# A nanobody interface with A3DCH1, residue by residue

The starting design is a nanobody modelled against the protein with UniProt accession A3DCH1, where it lies across several strands and the loops beside them.

Target sequence: NDLLYERTFDEGLCFPWHTCEDSGGKCDFAVVDVPGEPGNKAFRLTVIDKGQNKWSVQMRHRGITLEQGHTYTVRFTIWSDKSCRVYAKIGQMGEPYTEYWNNNWNPFNLTPGQKLTVEQNFTMNYPTDDTCEFTFHLGGELAAGTPYYVYLDDVSLYDP

Starting nanobody: QLQLVESGGGLVQPGGSLRLSCEASGFTFSSGSMEWYRQAPGKQRELVAFISSNGNTTFADSVKGRFTISRDNAKNTVYLQMNSLRPEDTAIYYCAKNRSTPWGEGEYWGKGTPVTVSS

A model of the two together, with the target as the first chain:
Amino acid sequence: NDLLYERTFDEGLCFPWHTCEDSGGKCDFAVVDVPGEPGNKAFRLTVIDKGQNKWSVQMRHRGITLEQGHTYTVRFTIWSDKSCRVYAKIGQMGEPYTEYWNNNWNPFNLTPGQKLTVEQNFTMNYPTDDTCEFTFHLGGELAAGTPYYVYLDDVSLYDP
Amino acid sequence: QLQLVESGGGLVQPGGSLRLSCEASGFTFSSGSMEWYRQAPGKQRELVAFISSNGNTTFADSVKGRFTISRDNAKNTVYLQMNSLRPEDTAIYYCAKNRSTPWGEGEYWGKGTPVTVSS
Repeated sequence: NDLLYERTFDEGLCFPWHTCEDSGGKCDFAVVDVPGEPGNKAFRLTVIDKGQNKWSVQMRHRGITLEQGHTYTVRFTIWSDKSCRVYAKIGQMGEPYTEYWNNNWNPFNLTPGQKLTVEQNFTMNYPTDDTCEFTFHLGGELAAGTPYYVYLDDVSLYDP
Repeated sequence: QLQLVESGGGLVQPGGSLRLSCEASGFTFSSGSMEWYRQAPGKQRELVAFISSNGNTTFADSVKGRFTISRDNAKNTVYLQMNSLRPEDTAIYYCAKNRSTPWGEGEYWGKGTPVTVSS
């Protein structure tokens, strides 16, 4: 079972993926065709102002429940037209903001013209939590010179 | 600190309309994105509608074509126009401005405004 409602964007839909702007961050989104890949669409985030902090620009999917003892597979393809970083995490959408997966606190580096596909597993060792979200932070020191695009596609949070 | 106050809920017959308002006070609301959620009895709170700072929107399939969302930044207010209401739209509706980090400006939910759709 996959915990995400929208994973491929190929129908031109993105709900429940949406954005967040904080501390001067500004962004927008669209679902767009991927050049050279007929029938494939992606969620495109436009980073307009990086804001003050890493979390100042986000794209995220809420409505996730992580069950204690389950091992999940996180997978996504992400790329940008500029050299930038992205901090990806799965965790609580409110206090105390526990992060259950975050690539061991390391942002991913994006290189123009190169799609990055990430696939990792993690086990939910905390009590079952129905307040979770999958989010990508792109603001502050993570950002490149604005404006620019970041694309997300084939995103999955799988519970075998 | 930022406070969000919803209004405009009530009892309405199927096929009717309501316009919900969410007014922000405290910190400057300005050009940030805003979310509307709803929670029916016994169910989890679910995202219904989203509006970006640039006016781009997305909606849950269950309300697409019936609900619209707009903003008036001069009044620090976001509106949810709900048309062609159905009994399954019965819920408490919340506006939100939420972060996903302890270092952000915090998570802000309104107290909610109840909507009942019944004949």

Numbering is sequential along each chain, without an antibody scheme. Of the nanobody's three variable loops, CDR1 meets target E21 and R60, CDR2 covers target H18, T19, D28 and F29, and CDR3 reaches target D22, W55 and Y97. The framework contributes too, resting on target F15.

All structures and changes in binding described here come from computation, not from measurement. Each variant is compared with the reference, the best design so far, which at first is the starting design.

## CDR3 and the target's loops

What happens with S100L? Binder S100 hydrogen-bonds to target Q58, E133 and H137, and through its backbone to target K89. Predicted binding is weaker with leucine, so serine stays. The variant cannot be placed reliably, but a likely cause is that leucine's greasy side chain cannot replace the hydroxyl's hydrogen bonds.

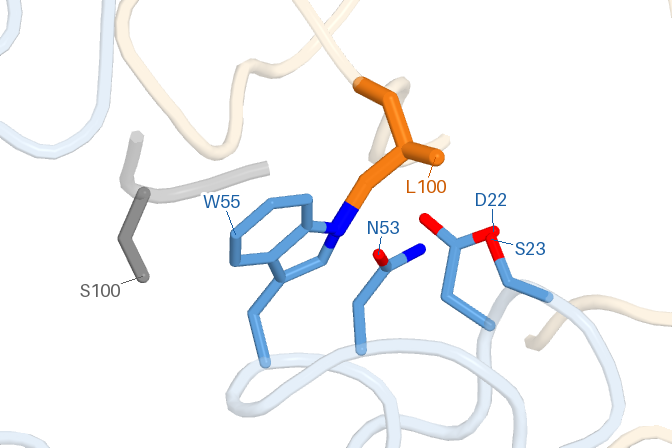
S100L near target D22, S23, N53 and W55, with the old binder laid onto the new pose; the old side chain is gray, the new one orange and the target's residues blue. Dashes in these pictures mark polar contacts in a single prediction; the text counts only contacts that most of the models share.

How does E105N fare? Binder E105 lies against target D22 and hydrogen-bonds to it through its own backbone, which brings two negative charges close together. Predicted binding is essentially unchanged, and the edit is not kept. The new pose is uncertain, but the outcome suggests that removing the charge is not enough by itself.

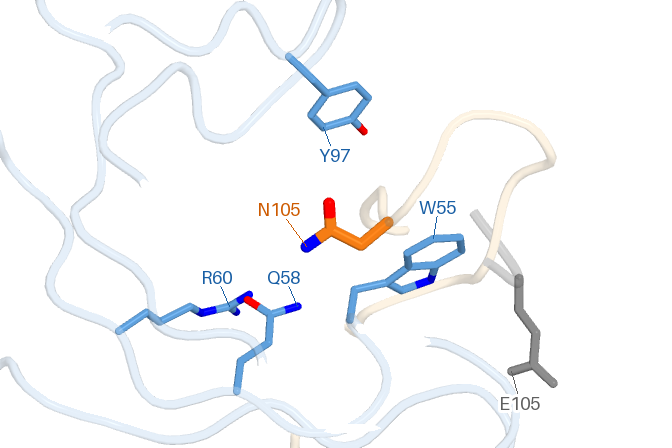
E105N near target W55, Q58, R60 and Y97, with the old binder overlaid on the new pose.

What about E105Q? It replaces the same glutamate beside target D22 with an amide of matching length. Predicted binding is far stronger, and this variant becomes the reference. Binder Q105 settles against target W55 and Y97 and hydrogen-bonds to target Q58. Contacts shift elsewhere too, with binder S52 and N54 losing their bonds to target D28. Both amides remove the charge, so glutamine's advantage probably lies in its extra methylene, which may let it reach the aromatic pair.

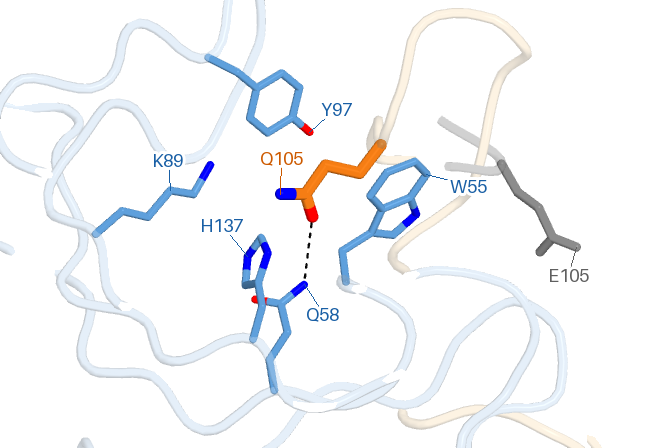
E105Q among target W55, Q58, K89, Y97 and H137, with the old binder overlaid on the new pose.

## CDR2 along the strand from target K26 to F29

What does N54E do? In the new reference, binder N54 hydrogen-bonds to target K26. The edit is predicted to destabilize the complex greatly and is dropped. No dependable pose emerges. Although glutamate could in principle pair with the lysine, target D28 is also nearby and may repel a long acidic side chain.

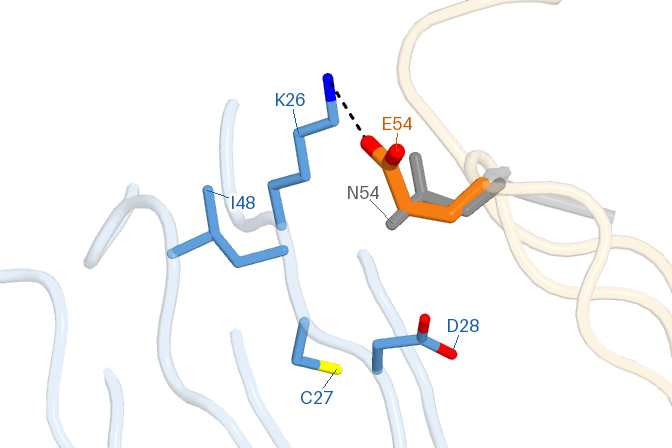
N54E beside target K26, C27, D28 and I48.

How does the complex respond to N56T? Binder N56 hydrogen-bonds to target D28 and to the backbone of target F29, and also leans on F29. Threonine gives stronger predicted binding and joins the reference. It keeps the D28 bond and the F29 packing, while binder S52 and N54 regain their bonds to D28. Farther away, binder S100 loses a bond to target N53. The compact, branched side chain may help CDR2 sit better along the strand.

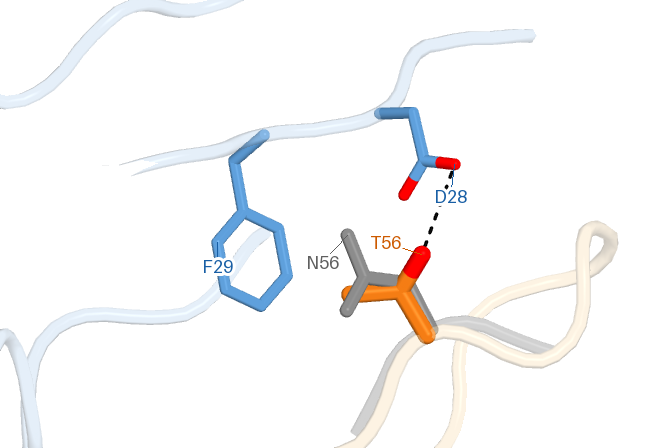
N56T beside target D28 and F29.

## CDR3 around target D22 and R60

What follows from N98S? Binder N98 rests against target C20 and D22 and hydrogen-bonds to target R60. Predicted binding is much weaker, so the reference stands. Serine keeps only the D22 contact. New salt bridges form elsewhere, including one from binder K97 to target D22, but binder E35 loses its bridge to target R62, and binder S52 and N54 let go of target D28. Serine is probably too short to engage C20 and R60.

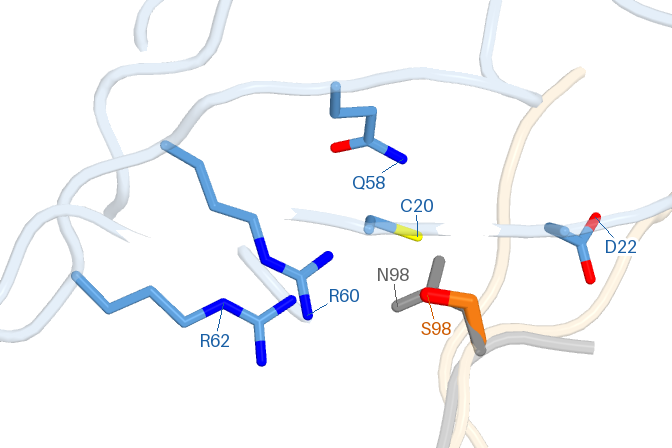
N98S among target C20, D22, Q58, R60 and R62.

What is the effect of S100K? In the current reference, binder S100 hydrogen-bonds to target D22, S23 and W55, with a further bond from its backbone to D22. Lysine is predicted to destabilize the complex severely and is set aside. Its contacts cannot be assigned with confidence. Since leucine also loses ground here, the site seems to need a small polar residue, even with an acidic neighbour available to a lysine.

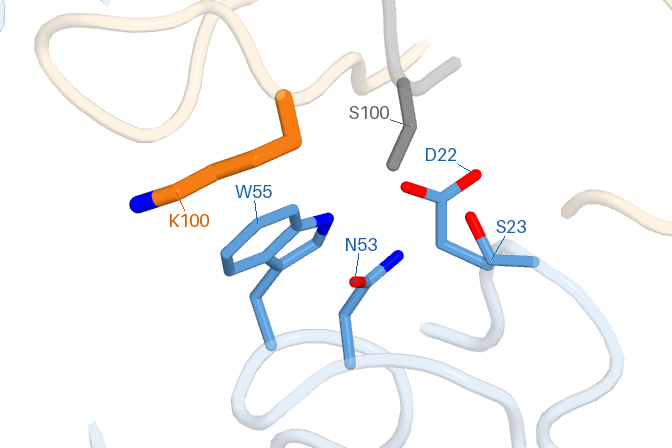
S100K near target D22, S23, N53 and W55.

And N98D? This puts a negative charge on the binder side chain that touches target C20 and D22 and hydrogen-bonds to target R60. The edit is predicted to stabilize the complex and is carried forward. Binder D98 stays against C20 and forms a salt bridge with R60, which also gains a bridge from binder E107. Some hydrogen bonds go, including that from binder Q105 to target Q58. Unlike serine, aspartate preserves asparagine's reach, and its charge probably suits the arginine better.

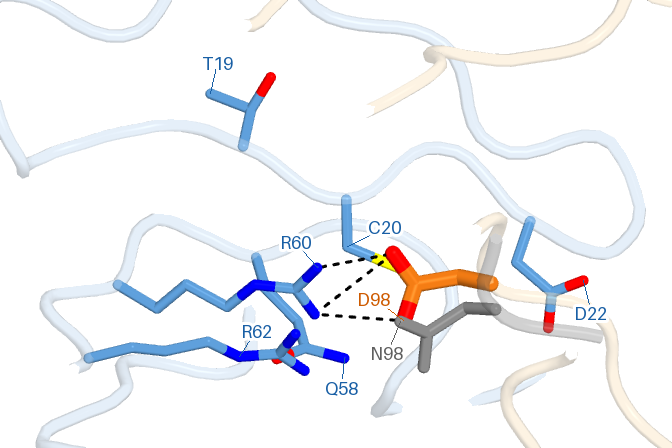
N98D among target T19, C20, D22, Q58, R60 and R62.

## Aromatic and polar contacts of CDR2 and CDR3

How does F50Q compare with the reference? Binder F50 lays its ring against target H18, T19 and F29. With glutamine, predicted binding is far weaker, so phenylalanine remains. There is no reliable pose to inspect, but a flexible polar chain is likely a poor substitute for a broad ring on this partly aromatic surface.

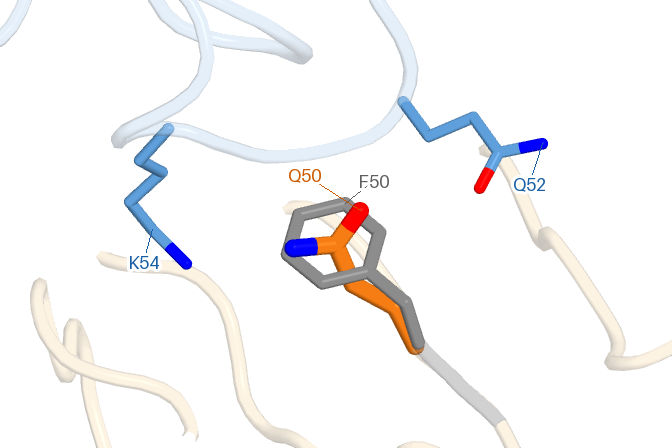
F50Q with target Q52 and K54 drawn, and the old binder overlaid on the new pose.

What does N54A change? Binder N54 now lies against target D28 and hydrogen-bonds to target K26, D28 and the backbone of C27. Predicted binding stays about level, and the reference is retained. Alanine only grazes D28, which suggests that asparagine's bonds bring little net benefit, perhaps because water can satisfy the same groups.

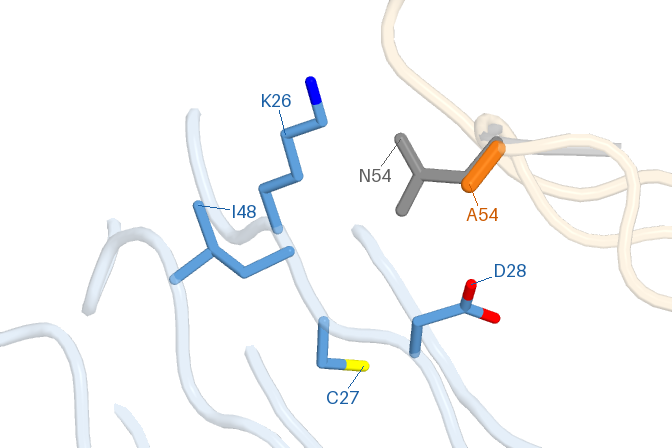
N54A beside target K26, C27, D28 and I48.

How does S100K behave with binder D98 in place? The serine still hydrogen-bonds to target D22, S23 and W55. Once again predicted binding is much weaker, and serine is kept. The pose is again uncertain. The added negative charge nearby apparently does not offset lysine's bulk or the loss of the hydroxyl.

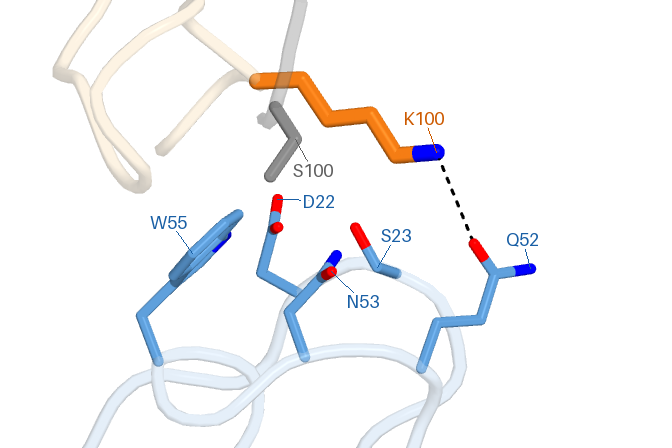
S100K near target D22, S23, Q52, N53 and W55.

Where does N54S rank? It replaces the binder asparagine that bonds to target K26, C27 and D28. Predicted binding is slightly stronger, enough to make this the reference. Serine only brushes K26 and D28, so the contacts do not explain the gain. Taken with alanine and glutamate, it suggests that this position accepts short, uncharged residues.

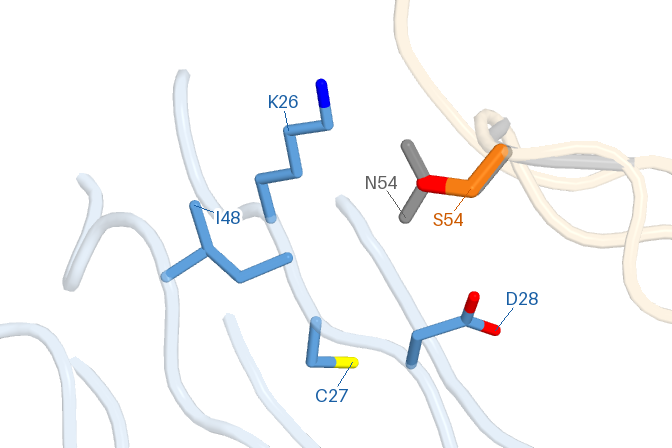
N54S beside target K26, C27, D28 and I48.

## The surfaces at target R62 and F15

What comes of E107F? Binder E107 forms salt bridges with target R60 and R62. The edit makes no appreciable difference to predicted binding and is not adopted. The new ring sits against target R62 and M93, and the residue's backbone hydrogen-bonds to target Y97. Binder Y37 also gains contact with M93. The added packing may roughly repay the lost charge pairs.

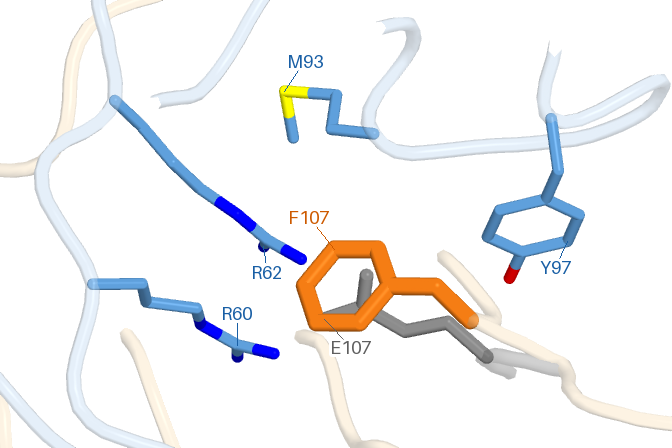
E107F among target R60, R62, M93 and Y97.

What does F59D do to the complex? Binder F59, in CDR2, makes only glancing contact with target F15. Predicted binding is much the same, so the reference holds. Aspartate is just as marginal a partner for F15, which probably explains the tolerance. Elsewhere, binder D61 loses its bond to target Y5 and binder E107 its bridge to target R60, while binder Q44 gains contact with target G63.

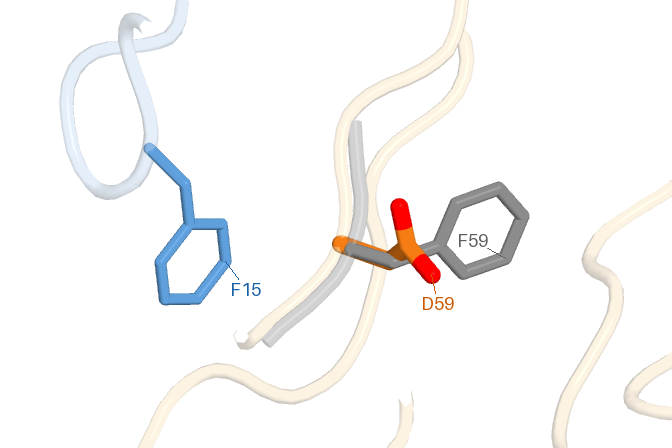
F59D beside target F15.

## The interface as a whole

The best design overall is N54S/N56T/N98D/E105Q. Its predicted binding is far stronger than that of the starting design, and its interface is modelled with confidence.

Final nanobody: QLQLVESGGGLVQPGGSLRLSCEASGFTFSSGSMEWYRQAPGKQRELVAFISSSGTTTFADSVKGRFTISRDNAKNTVYLQMNSLRPEDTAIYYCAKDRSTPWGQGEYWGKGTPVTVSS

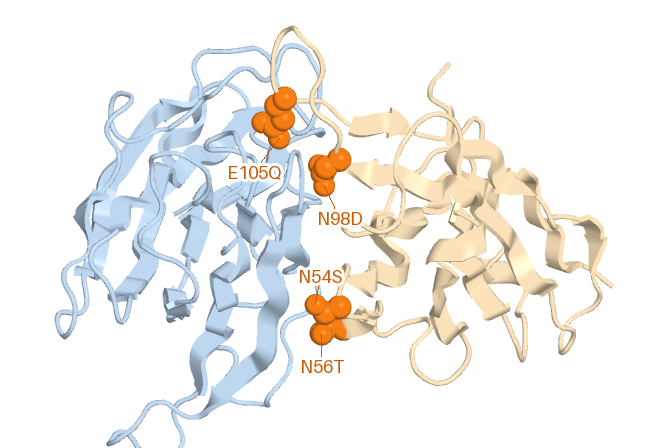
The whole final complex, with the target pale blue, the binder pale orange and the side chains that differ from the start as orange spheres.

In CDR3, the predictions favor aspartate at binder position 98 to pair with target R60, a small serine at 100 to hydrogen-bond with target D22, S23 and W55, and glutamine at 105 to reach target W55 and Y97. In CDR2, they favor phenylalanine at 50 against target H18, T19 and F29, threonine at 56 beside target D28 and F29, and a short neutral residue at 54, with serine narrowly ahead.

Around these positions, binder E35 pairs with target R60 and R62, and binder L47, T58 and A60 cover target F15, though no variant tests them. Binder positions 59 and 107 each accept either an acidic residue or phenylalanine.

The predictions argue against leucine or lysine at binder position 100, glutamate at 54, shortening 98 to serine, and exchanging the ring at 50 for glutamine.